# Editing a nanobody against a Parabacteroides DUF6429 protein

The starting design is a 112-residue nanobody that sits against loops and strands of its target, a DUF6429 domain-containing protein from an unclassified Parabacteroides. All structures and binding effects here come from calculation, not experiment.

Target sequence: MKTIDEVKRDLTLILLYLNSWEEQAHVPYRRSWKGYDFDDIDKLIEQEFISGKHTSKSISFYEEGIAKAKELAKEYGIEV

Starting nanobody: EVQLVESGGGLVQAGGSLRLSCVASGIIDDNSYLAWYRQPPGNERDWVATILSRNIYYADSVKGRFTVSRDNAKNTLYLQMNSLEPEDTATYYCWDFDDEIWGQGTLVTVSS

Modelled complex:
């Protein structure tokens, strides 16, 4: 059973993905704007799902982060 | 304010090698999202390579000849260019996706 904090972090990763864009046509880097709880962002960086400097307005997805976001979206009944 | 300064360009014979440097005034680390671009004379800027942490991507035209590396202690991004061809002649720029800034560029001329 997931805690509320775990659910919030799951939803944060899903939202980052849903609002993400591809930076370049031949580079599978997806970026997304920050605008979420800093503790959740920091944890997602620690888990190596996303990357981002402290000073950046945006984050970049790792391949593992994209895969995880899709897995979580499916778990929450969100079609991606 | 973050600044990027490229260096290492020059004139080189076809088949030769050069190493370009991009020194940042800010911090470069594993989370930095950086790229090399180049602008051939009279043309638009073309993407060369991108680095984010453990992931490095290259344009097809430079794969196997160019290598990107990063030295976090020196806040420097490198581009090692081998087997240079005249078509590689361009001004080379580094780009920081996080801060959205360009360097001033360094000219590479490859003679046949």
């Amino acid at each position: 059973m997931k805690t509320i904090d775990e659910v919030k972090r799951d939803l944060t990763l899903i939202l980052l993905y849903l609002n993400s864009w591809e930076e370049q046509a031949h580079v599978p880097y997806r970026r997304s704007w920050k605008g979420y709880d800093f503790d959740d962002i920091d944890k997602l960086i620690e888990q190596e799902f996303i990357s981002g400097k402290h000073t950046s307005k945006s984050i970049s997805f790792y391949e593992e982060g994209i895969a995880k976001a899709k897995e979580l979206a499916k778990e929450y009944g969100i079609e991606v | 304010e973050v600044q990027l300064v490229e260096s290492g360009g020059g004139l080189v014979q076809a088949g030769g090698s050069l190493r370009l440097s991009c020194v940042a005034s800010g911090i470069i680390d594993d989370n930095s999202y950086l790229a090399w671009y180049r602008q051939p004379p009279g043309n638009e800027r073309d993407w060369v390579a991108t680095i984010l942490s453990r992931n490095i991507y290259y344009a097809d035209s430079v794969k196997g000849r160019f290598t990107v590396s990063r030295d976090n202690a020196k806040n420097t991004l490198y581009l090692q260019m081998n087997s240079l061809e005249p078509e590689d002649t361009a001004t080379y720029y580094c780009w920081d996706f996080d801060d959205e800034i360009w360097g001033q560029g360094t000219l590479v001329t490859v003679s046949s």

Numbering is sequential along each chain, with no antibody scheme. The nanobody's Y33, T50, L52 and Y57 gather around target Y29, while its framework residues Y37 and W47 hydrogen-bond to target Q24. In CDR2, R54 forms salt bridges with target E48 and E64. In CDR3, D96 and D99 pair with target K53.

Each step modifies the template, the best design so far, and is compared with it. Residues belong to the nanobody unless marked as the target's.

## Step 1: I56Y

I56, in CDR2, has no lasting contact with the target. What does a tyrosine do here?

The replacement is predicted to be neutral, and the template stays. The variant cannot be placed reliably, so its contacts are unknown.

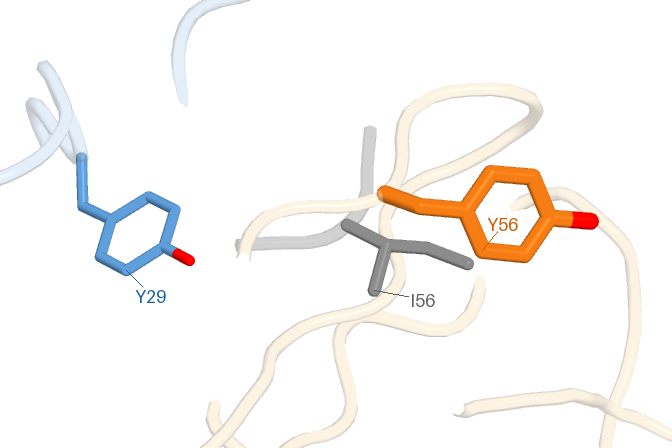
I56Y near target Y29, with the old side chain gray, the new one orange and target residues blue. Only one of the repeated predictions is pictured each time, with dashes for its possible hydrogen bonds; the text follows the consensus of the predictions, so the two can differ.

## Step 2: T50V+R54K+N55R

In CDR2, T50 rests on target Y29, N55 makes a backbone hydrogen bond with it, and R54 pairs with target E48 and E64. How does rearranging this loop's charges, with valine at 50, fare?

There is no predicted gain or loss, and the template is kept. R55 takes over both salt bridges, K54 only grazes target Y62, and V50 stays on target Y29. The nanobody shifts, and Y37 loses its bond to target Q24. The exchanges may simply cancel.

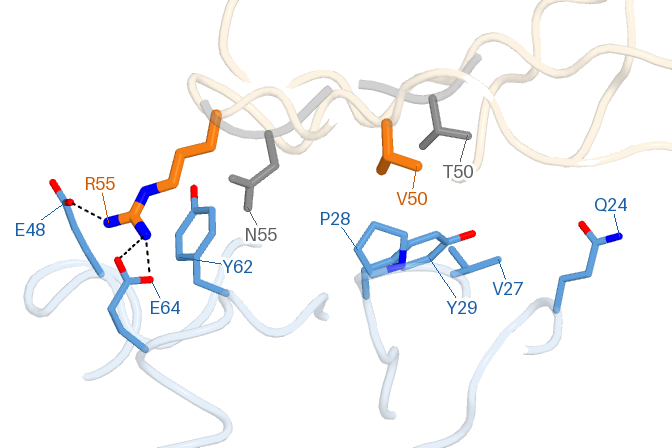
N55R and T50V with target P28, Y29, E48, Y62 and E64.

## Step 3: S32L+R54K

S32, in CDR1, just brushes target K53, while R54 holds its salt bridges. What follows from a greasier residue at 32 and a shorter cation at 54?

The pair is expected to make little difference and is not adopted. The modelled placement is too uncertain to say why.

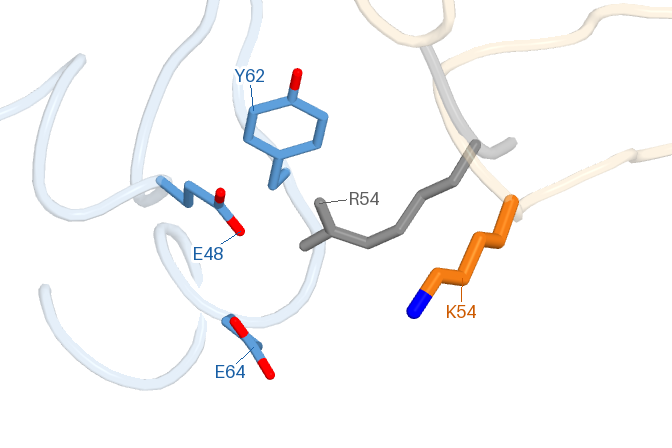
R54K with target E48, Y62 and E64.

## Step 4: Y33N+T50V+E100D

Y33 in CDR1 lies against target Y29 and S60, T50 touches target Y29, and E100 in CDR3 has no stable partner. Does this combination help or hurt?

It is expected to help and becomes the template. N33 hydrogen-bonds to target S51, V50 covers target P28 and Y29, and D100 forms a salt bridge with target R31, although it also nears the like-charged target E23. Y37 gains a hydrogen bond to target Y29, while R54 loses target E64. Removing a ring and a hydroxyl may let target Y29 settle better, but no replacement can be credited alone.

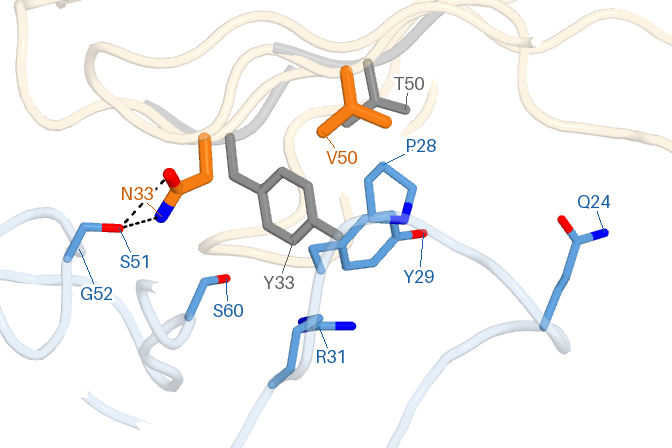
Y33N and T50V with target P28, Y29, S51 and S60.

## Step 5: L52T

In the new template, L52 of CDR2 leans on target Y62. Can a smaller, more polar residue serve?

The result is a predicted loss, so leucine stays. T52 keeps no regular contact, and W47 and V50 slip off target P28. Threonine is probably too short to fill the space.

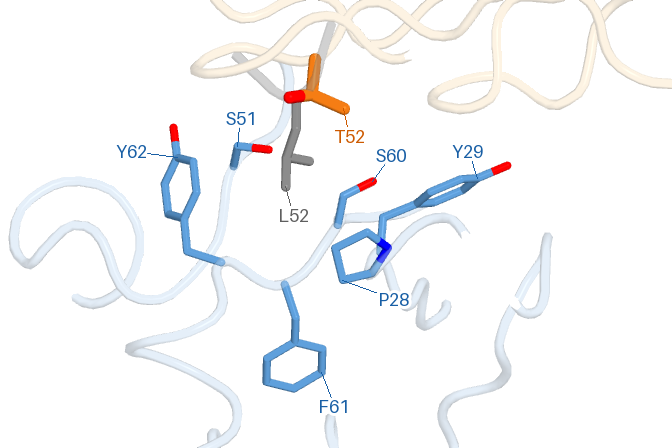
L52T with target P28, Y29 and Y62.

## Step 6: R54Y+F97P+D98L

R54 pairs with target E48. In CDR3, F97 lies against target Y29 and R31, with backbone hydrogen bonds to target R31 and S58. D98 touches target K53 and S56 and also has a backbone bond to target S58. What if all three change?

The variant is inferior by the score and is dropped. It has no dependable structure. Proline cannot donate a backbone hydrogen bond, which might contribute, as might the lost charges.

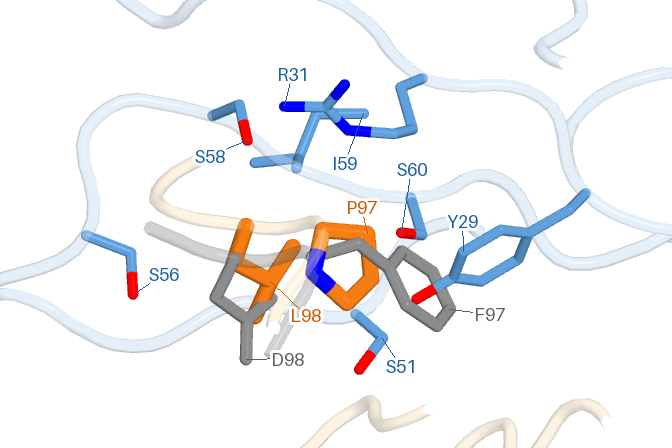
D98L and F97P with target Y29, R31, S56 and S58.

## Step 7: S32N+N33Y+L52I

S32 skims target K53, N33 hydrogen-bonds to target S51, and L52 meets target Y62. How does restoring Y33 fare alongside two modest replacements?

The set is predicted to be deleterious, leaving the template unchanged. Its placement is uncertain, and the blame cannot be divided.

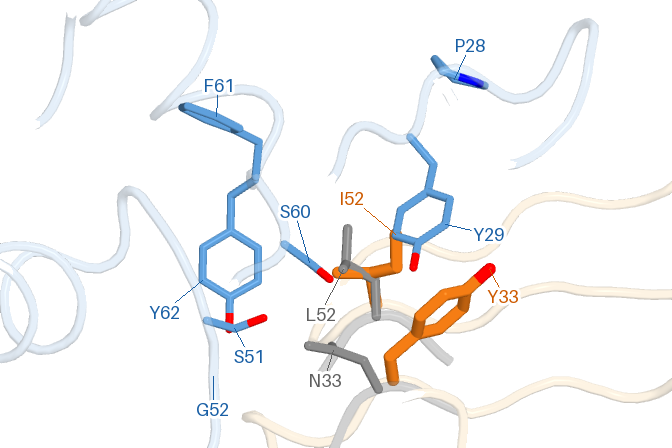
L52I and N33Y with target Y29, S51 and Y62.

## Step 8: Y57F

Y57, in CDR2, rests on target P28. Does its hydroxyl matter?

Removing it is predicted to be neutral, and tyrosine is retained. F57 touches the same proline, suggesting that the ring does the work.

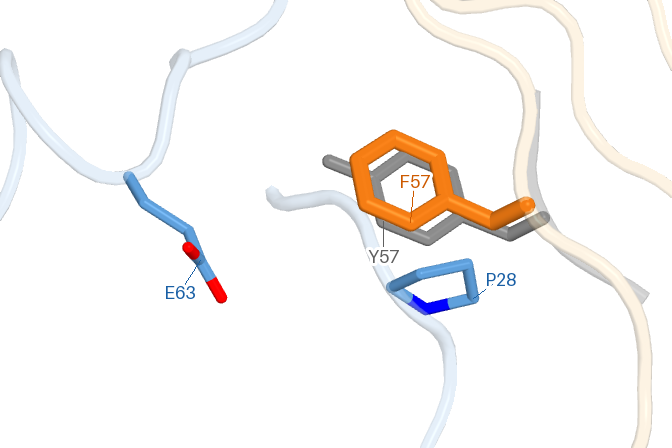
Y57F with target P28 and E63.

## Step 9: F97R+D99T

F97 lies against target Y29 and R31, and D99 forms a salt bridge with target K53. What happens when CDR3 becomes more positive?

This is expected to hurt and is not carried forward. R97 hydrogen-bonds to target Y29 but sits near the like-charged target R31, and T99 finds no partner. Repulsion and the lost salt bridge are both plausible causes.

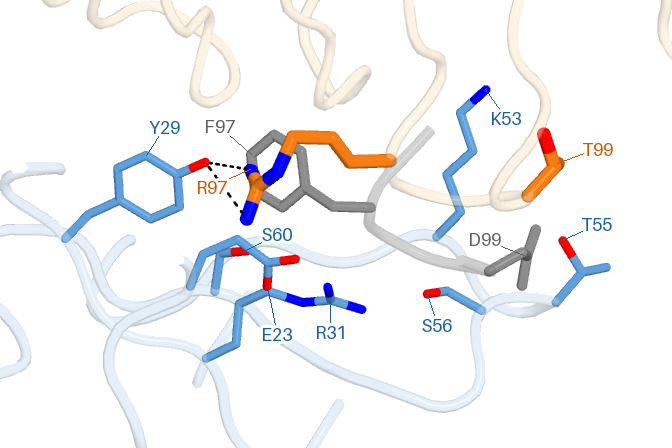
F97R and D99T with target Y29, R31 and K53.

## Step 10: L52Y

L52 still contacts target Y62. How does an aromatic ring compare?

Tyrosine is inferior by the score, so the template stands. Y52 touches target Y29 and hydrogen-bonds to the backbone of target F61, but W47 and V50 lose target P28. The ring may disturb its neighbors' fit.

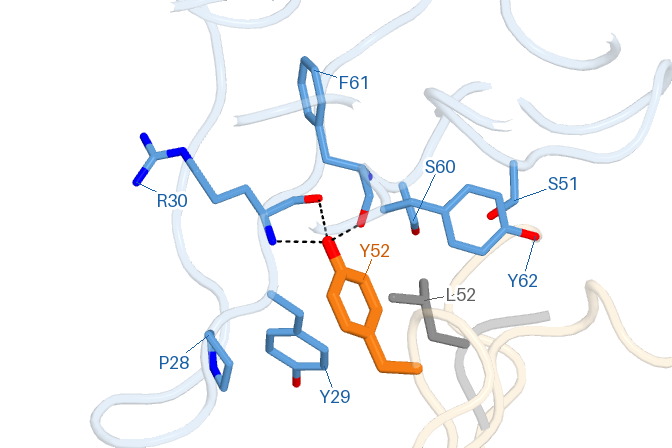
L52Y with target P28, Y29, F61 and Y62.

## Step 11: S53L

S53, in CDR2, touches and hydrogen-bonds to target Y62. What does a larger, nonpolar side chain bring?

It brings a predicted loss and is set aside. L53 contacts target S51 and Y62 without a hydrogen bond, and W47 and V50 again leave target P28. There may be too little room for leucine.

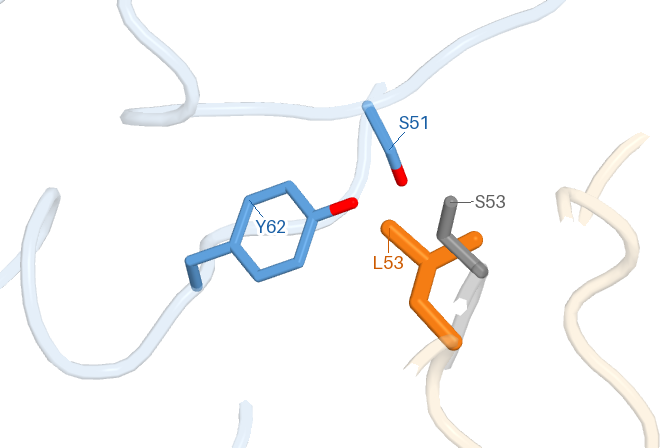
S53L with target S51 and Y62.

## Step 12: F97Y+D98Y+D99W

F97 and D98 make backbone bonds to target S58, and D99 pairs with target K53. How does an aromatic run fare in their place?

The predicted loss is large, and the variant is discarded. No trustworthy placement emerges. Added bulk may keep the loop from the target's strand, and two acidic groups are gone too.

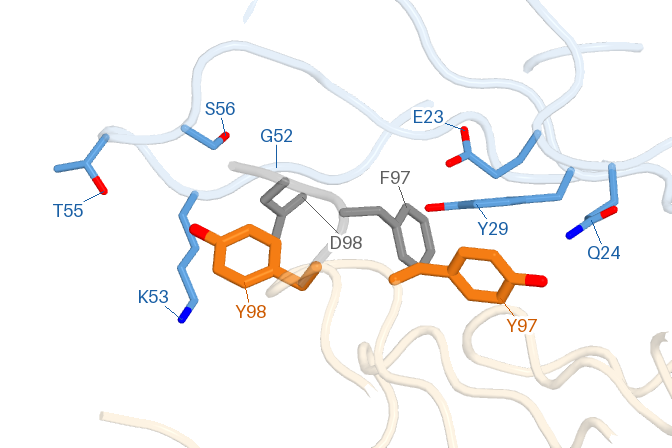
D98Y and F97Y with target Y29, K53 and S56.

## Step 13: L52R

L52 remains against target Y62. What about a long, charged side chain?

Arginine is expected to hurt and is not kept. R52 hydrogen-bonds to the backbone of target P28 and F61 and touches target Y29 and Y62, while D100 loses its salt bridge. The new bonds may not repay the cost of shielding a charge from water. Taken together, the variants at 52 suggest a site suited to leucine's shape and nonpolar character.

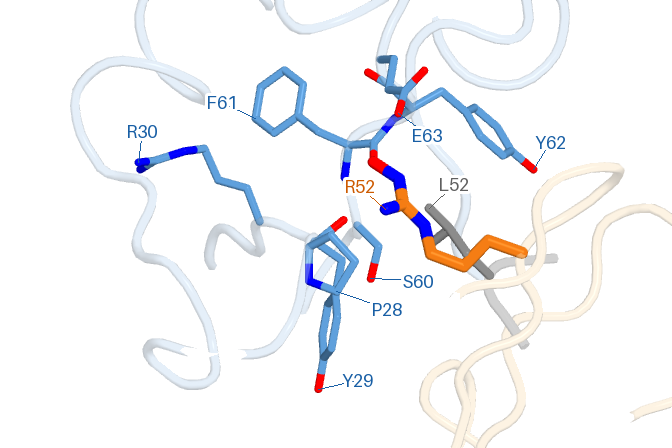
L52R with target P28, Y29, F61 and Y62.

## Step 14: D98G

D98 touches target K53 and S56 and makes a backbone bond to target S58. What happens with no side chain at all?

The predicted gain is large, and this becomes the template. G98 forms backbone-to-backbone hydrogen bonds with target K57 and S58. In CDR1, I27 and D29 engage target K53, and N31 reaches target G52. Glycine's small size and flexibility probably let CDR3 lie closer along the strand, consistent with the predicted losses for combinations that put leucine or tyrosine here. D99's salt bridge disappears, so it seems dispensable in this arrangement.

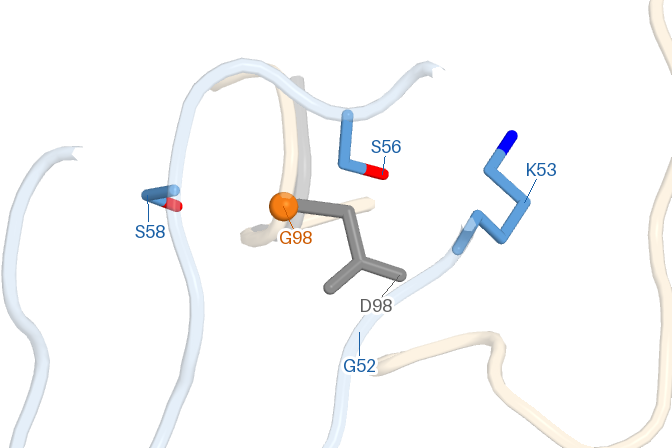
D98G with target G52, K53, S56 and S58.

## Step 15: N55R

N55 now makes only glancing contact with target Y62. What does arginine do here on its own?

It is predicted to be beneficial and joins the template. R55 lies along target Y62 and forms salt bridges with target E48 and E64. In step 2, it merely took over from R54, which may explain that neutral result. Here it appears to serve an acidic patch left without a partner.

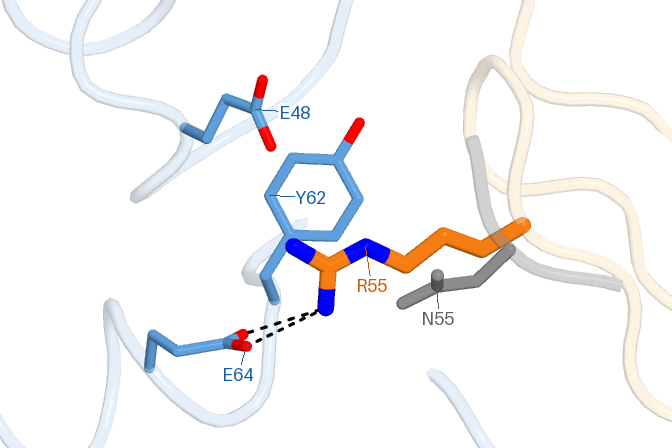
N55R with target E48, Y62 and E64.

## Step 16: S53G+R54K

S53 hydrogen-bonds to target Y62, while R54 no longer has a consistent contact. How does shortening both fare?

The pair is superior by the score and is adopted. G53 makes a backbone hydrogen bond with target S51. K54 pairs with target E48 and makes a backbone bond with target Y62. Glycine may let the loop approach more closely, but the two contributions are not separated, and R54K appeared earlier only in neutral combinations.

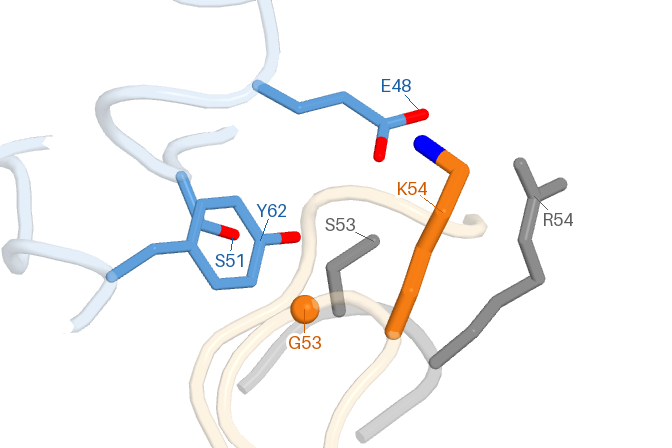
S53G and R54K with target E48, S51 and Y62.

## The resulting design

The best design carries Y33N+T50V+S53G+R54K+N55R+D98G+E100D. It is predicted to be far superior to the start, and its interface is modelled with confidence.

Final nanobody: EVQLVESGGGLVQAGGSLRLSCVASGIIDDNSNLAWYRQPPGNERDWVAVILGKRIYYADSVKGRFTVSRDNAKNTLYLQMNSLEPEDTATYYCWDFGDDIWGQGTLVTVSS

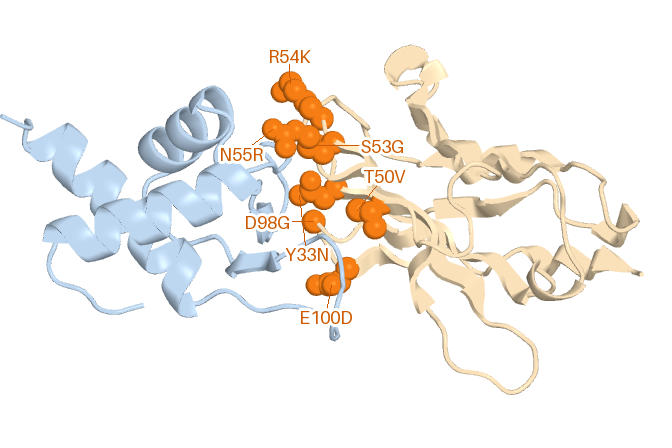
The whole final complex, with the target pale blue, the nanobody pale orange and side chains that differ from the start as orange spheres.

## What this target wants

The predictions favor nonpolar and aromatic cover for target P28, Y29 and Y62, supplied by W47, V50, L52, W95, F97 and either tyrosine or phenylalanine at 57. Leucine is preferred at 52 over threonine, tyrosine and arginine.

They also favor close backbone contact. Glycine at 98, against target K57 and S58, gives the clearest predicted gain. Around target S51, the favored combinations have a small polar asparagine at 33 and glycine at 53.

Charges are best matched locally. K54 and R55 face target E48 and E64, with the stronger evidence for R55, while D96 and D100 face target K53 and R31.

The predictions disfavor leucine at 53 and combinations that put bulk at 98, or proline or arginine at 97. Extra hydrogen bonds alone, as position 52 shows, do not ensure a predicted gain.